The target is a bacterial four helix bundle protein: MSATNGKPGELTAISKAKDLVNHTMWASNKVFPKSVRFTLSQRMETAALDVLECLIEANEIFPRSAAETAERLDLQKRALTKCKLLLNLLDIALERGYIDIRRCEDWTKKILDVKNLTASWRKKDAARFSPKG

The starting binder is a nanobody, numbered sequentially along its chain: EVQLVESGGGVVQPGGSLRLSCAASGFAFGFYEMSWVRQAPGKGPEWVSRISAITGTTYYADSVKGRFTISRDNSKNTLYLQMNSLRPEDTALYYCARWDYKKQRFDSSSQGTLVTVSS

All structures here are predicted, and every binding outcome is computed from them rather than measured.

Round 1 mutates binder arginine 50 to lysine. Arg50 forms a salt bridge with target Glu95. By the model's reckoning, the variant binds about as well as the start, which remains the working design. Lys50 keeps the bridge, so either positive side chain seems to serve.

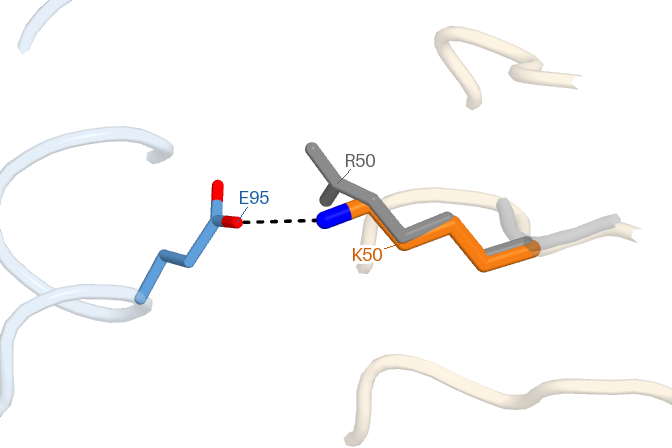
Arginine 50 to lysine beside target Glu95, with the old side chain gray, the new one orange and the target blue. Throughout, dashed lines are the polar contacts of just the one model drawn; the text goes by what most predictions agree on, which may be fewer bonds.

Round 2 changes tyrosine 101 to leucine. Tyr101 rests against target Leu94, Glu95 and Ile101. The leucine variant is dropped: it is predicted to bind far worse. No reliable pose emerges; perhaps the shorter leucine cannot cover the same surface.

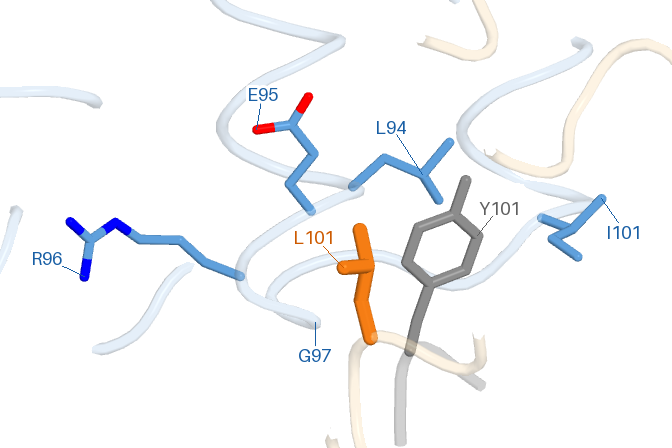
Tyrosine 101 to leucine, with target Leu94, Glu95 and Ile101.

Round 3 takes isoleucine 54 to arginine. Ile54 nestles among target Leu87, Asp91, Leu94 and Cys104, its backbone hydrogen-bonding to Asp91. The mutation sharply lowers predicted affinity and is discarded. The model cannot place the binder confidently, and a long, charged side chain probably suits this largely nonpolar patch poorly.

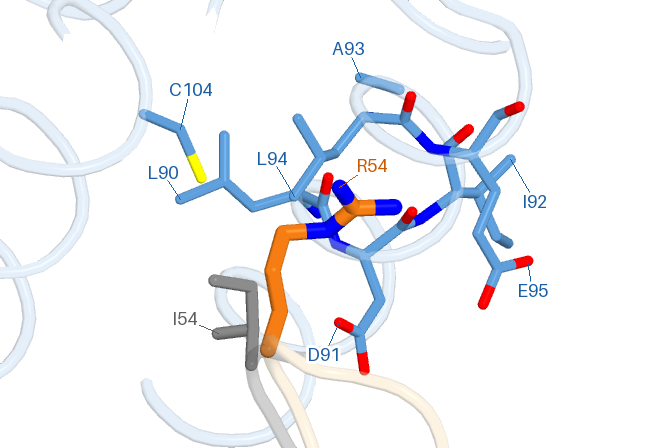
Isoleucine 54 to arginine, overlaid on the earlier pose near target Asp91, Leu94 and Cys104.

Round 4 pairs alanine 53 to serine with tryptophan 99 to tyrosine. Ala53 only grazes target Asp91 and Leu94, as Trp99 does target Glu95. Introduce both and what you get is a steep decline in predicted binding, so neither stays. The pose becomes uncertain, and such light contacts do not explain the loss.

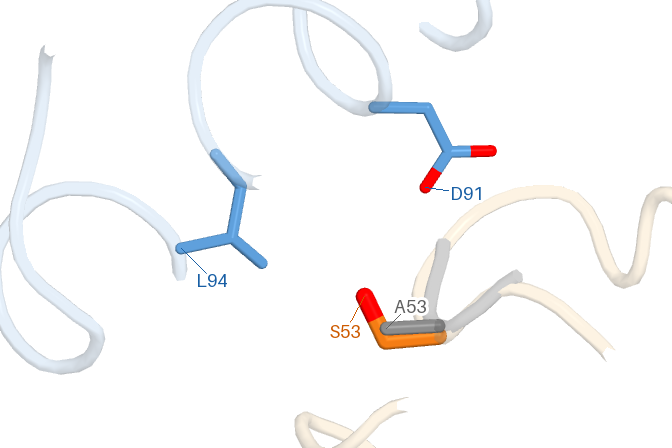
Alanine 53 to serine, with target Asp91 and Leu94.

Round 5 mutates glutamate 33 to histidine. Glu33 sits near target Glu95, another negative charge. By the model's reckoning, this variant is a stronger binder, and it becomes the working design. His33 touches target Asp91 and Glu95 and hydrogen-bonds to the Asp91 backbone. Binder Trp99 now leans on Glu95 and bonds to its backbone, while binder Gln104 reaches target Arg96. Relief of charge repulsion likely helps, along with the added contacts.

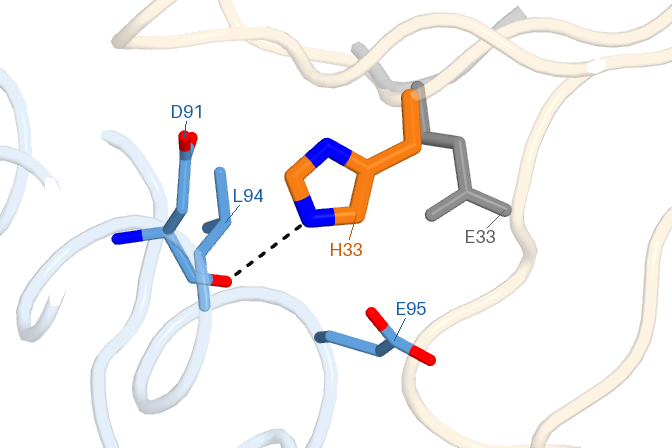
Glutamate 33 to histidine, with target Asp91, Leu94 and Glu95.

Round 6 changes histidine 33 to tyrosine, replacing the ring that meets target Asp91 and Glu95. The tyrosine variant is one to drop, with weaker modelled binding. Tyr33 touches only Glu95, and the contacts just gained by binder Trp99 and Gln104 disappear. The larger ring may be unable to adopt histidine's hydrogen-bonding geometry.

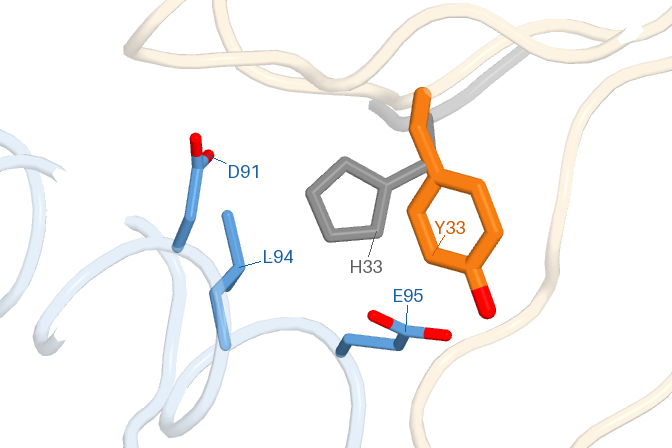
Histidine 33 to tyrosine, with target Asp91, Leu94 and Glu95.

Round 7 combines serine 52 to threonine with tyrosine 101 to arginine. Ser52 hydrogen-bonds to target Asp91, and Tyr101 currently lies against target Gly97 and Ile101. Here's what the pair does: it raises predicted affinity, and both mutations carry forward. Thr52 keeps the bond and adds packing against Asp91, while Arg101 contacts target Leu94 and Gly97. Binder Ala28 and His33 pick up target Ile101 and Leu94 respectively, though binder Gln104 leaves Arg96. Fuller packing may explain the gain, but neither mutation is tested alone.

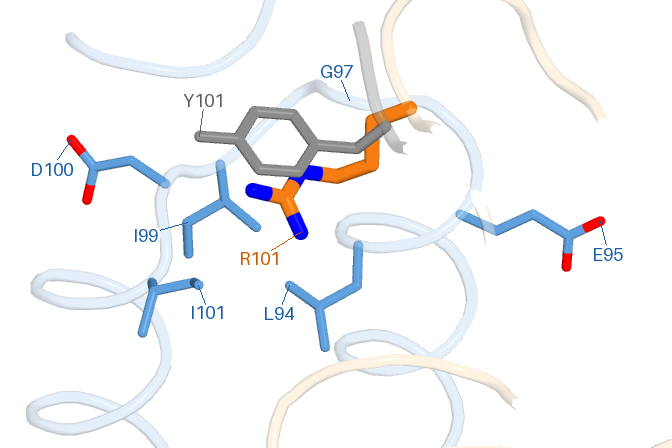
Tyrosine 101 to arginine, with target Leu94, Gly97 and Ile101.

Round 8 takes phenylalanine 31 to aspartate. Phe31 covers target Ile101, Cys104 and Glu105. Introduce aspartate and the result is a large fall in computed binding, so Phe31 stays. No dependable pose is found. The mutation removes a hydrophobic ring and probably puts a negative charge near Glu105.

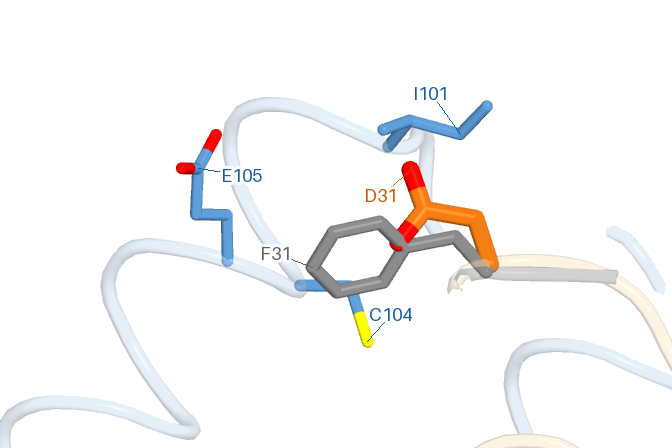
Phenylalanine 31 to aspartate, overlaid on the earlier pose near target Ile101, Cys104 and Glu105.

Round 9 mutates tyrosine 32 to phenylalanine and isoleucine 54 to alanine. Tyr32 touches target Ile101; Ile54 contacts target Leu87, Leu90, Asp91, Leu94 and Cys104. The model rates this variant a far weaker binder than the working design, and it is set aside. Its placement is uncertain. Alanine probably leaves the nonpolar patch underfilled, although losing the Tyr32 hydroxyl could also matter.

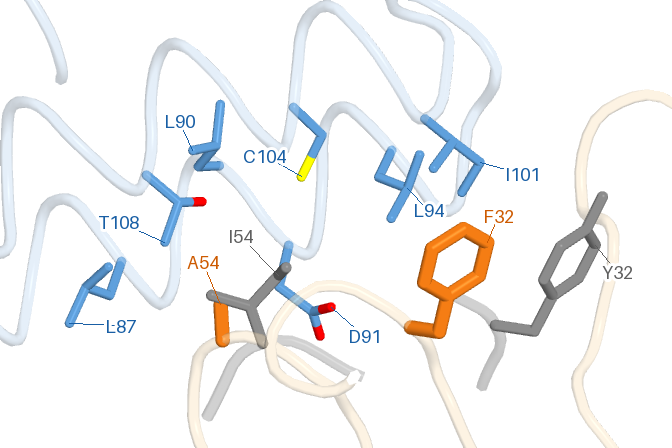
Isoleucine 54 to alanine and tyrosine 32 to phenylalanine, with target Leu87, Leu94, Ile101 and Cys104.

Round 10 joins arginine 50 to histidine with isoleucine 54 to glycine. Arg50 pairs with target Glu95, and Ile54 fills the same leucine-rich patch. The variant is dropped; it is expected to bind much worse. The model settles on no clear pose. Histidine is mostly uncharged and glycine has no side chain, so either mutation could be responsible.

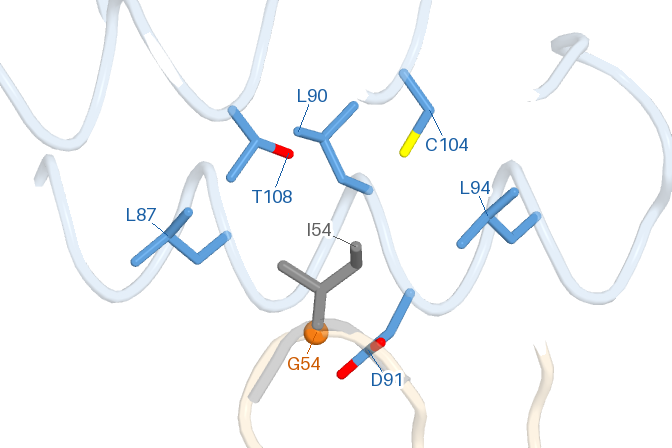
Isoleucine 54 to glycine, overlaid on the earlier pose near target Leu87, Leu90, Asp91 and Leu94.

Round 11 changes histidine 33 to tyrosine and threonine 52 to proline. Both old residues touch and hydrogen-bond to target Asp91, and His33 also meets target Leu94 and Glu95. Together the mutations greatly lower modelled affinity, and neither is kept. Tyr33 retains only packing against Glu95, and Pro52 against Asp91. The binder also loses its Arg50 salt bridge, Ala28's contact with target Ile101 and Ile54's with Leu94. Removing two bonds to Asp91 plausibly loosens the whole interface.

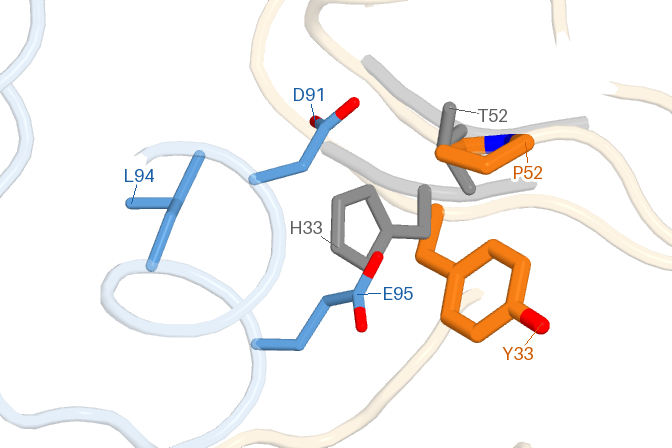
Histidine 33 to tyrosine and threonine 52 to proline, with target Asp91, Leu94 and Glu95.

Round 12 pairs histidine 33 to tyrosine with threonine 55 to phenylalanine. His33 spans target Asp91, Leu94 and Glu95. Thr55 touches target Leu87, Asn88 and Asp91, bonding to Asp91 through both backbone and side chain. Introduce the pair and predicted binding declines severely, so the working design stands. There is no trustworthy pose. Tyr33 is already unfavorable alone, and a bulky Phe55 may add crowding.

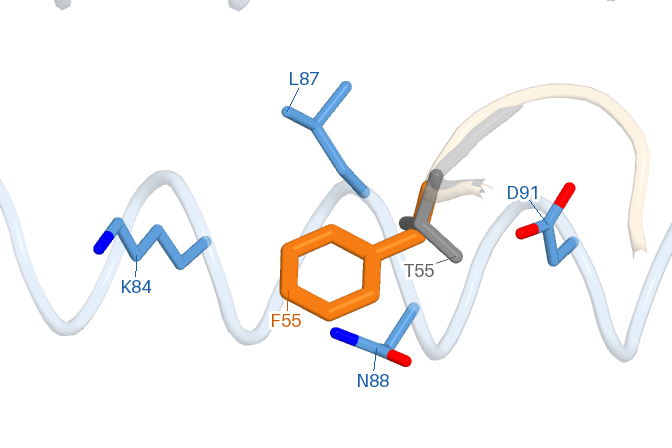
Threonine 55 to phenylalanine, with target Lys84, Leu87, Asn88 and Asp91.

Round 13 mutates arginine 50 to lysine and arginine 101 to lysine. Arg50 bridges to target Glu95, while Arg101 lies along target Leu94 and Gly97. By the model's reckoning, the variant roughly matches the working design, which keeps its arginines. Lys50 preserves the bridge and Lys101 touches only Gly97, suggesting that another long, positive side chain is enough.

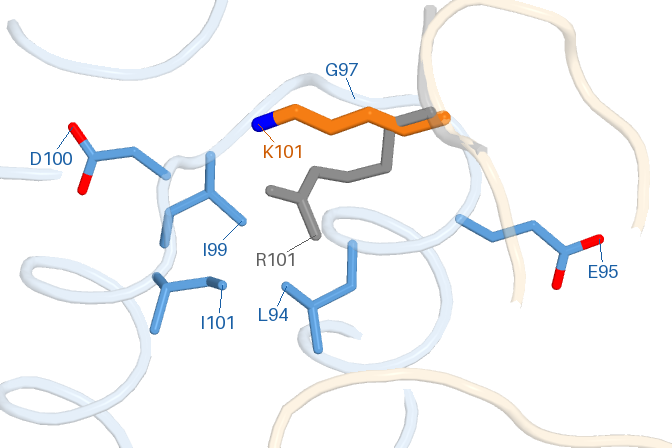
Arginine 101 to lysine, with target Leu94, Gly97 and Ile101.

Round 14 takes threonine 55 to valine and aspartate 107 to glutamate. Thr55 meets target Leu87, Asn88 and Asp91; Asp107 has no consistent target contact. This variant is a keeper, predicted to bind better, and becomes the working design. Val55 retains the packing and backbone bond but lacks the hydroxyl bond to Asp91. Binder Arg101 gains target Ile101, while binder Glu107 still makes no lasting contact. A methyl group may suit Leu87 better than a hydroxyl does, though Glu107 could contribute indirectly.

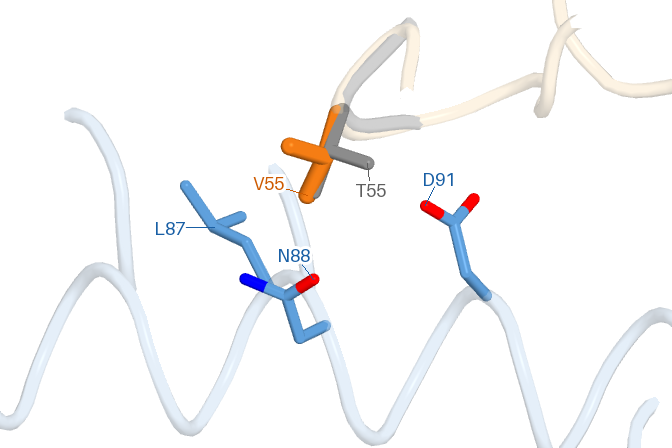
Threonine 55 to valine, with target Leu87, Asn88 and Asp91.

Round 15 changes arginine 50 to tyrosine and arginine 101 to leucine. Arg50 pairs with target Glu95; Arg101 touches target Leu94, Gly97 and Ile101 and hydrogen-bonds to the Leu94 backbone. Here's what these mutations do: they lower predicted affinity, and both are discarded. Tyr50 offers Glu95 a hydrogen bond in place of the salt bridge. Leu101 keeps only packing against Leu94 and Ile101, while binder Gln104 gains a bond to the target's Arg96 backbone. The lost charge pairing, the lost Leu94 bond or both probably outweigh that addition.

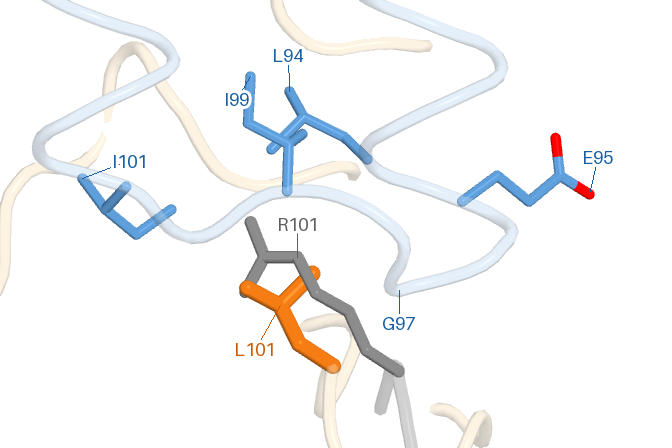
Arginine 101 to leucine, with target Leu94, Gly97 and Ile101.

The best design comes from round 14 and carries His33, Thr52, Val55, Arg101 and Glu107. It has a confidently modelled interface and is predicted to bind far better than the start: EVQLVESGGGVVQPGGSLRLSCAASGFAFGFYHMSWVRQAPGKGPEWVSRITAIVGTTYYADSVKGRFTISRDNSKNTLYLQMNSLRPEDTALYYCARWDRKKQRFESSSQGTLVTVSS

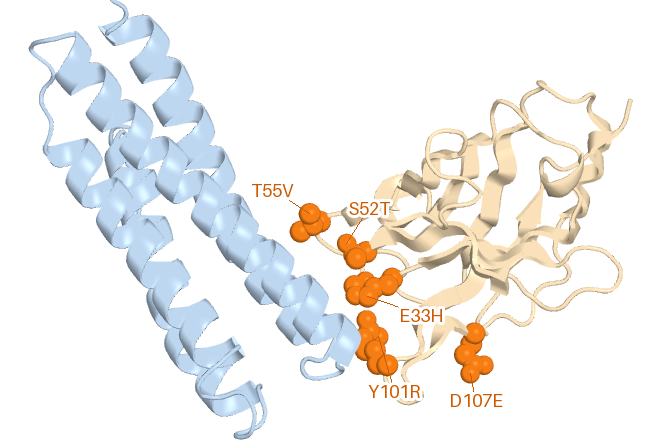
The final complex, with the target pale blue, the binder pale orange and side chains that differ from the start as orange spheres.

The predictions favor a binder that satisfies two target acids and covers the nonpolar surface beside them. Target Asp91 takes hydrogen bonds from a small hydroxyl-bearing residue at binder position 52, from the backbone of positions 53 to 55 and, through its own backbone, from His33. Target Glu95 suits arginine or lysine at binder position 50, with binder Trp99 and Gln104 bonding to its backbone.

For the nonpolar surface, the models favor binder Ile54 and a compact Val55 near target Leu87, aromatic Phe31 and Tyr32 over target Ile101, and a long, positive side chain at binder position 101. They disfavor glutamate or tyrosine at binder position 33, aspartate at 31, arginine at 54 and leucine at 101. Shrinking position 54, proline at 52, phenylalanine at 55, an uncharged residue at 50, and Ser53 with Tyr99 also look risky, though these appear only in paired mutations.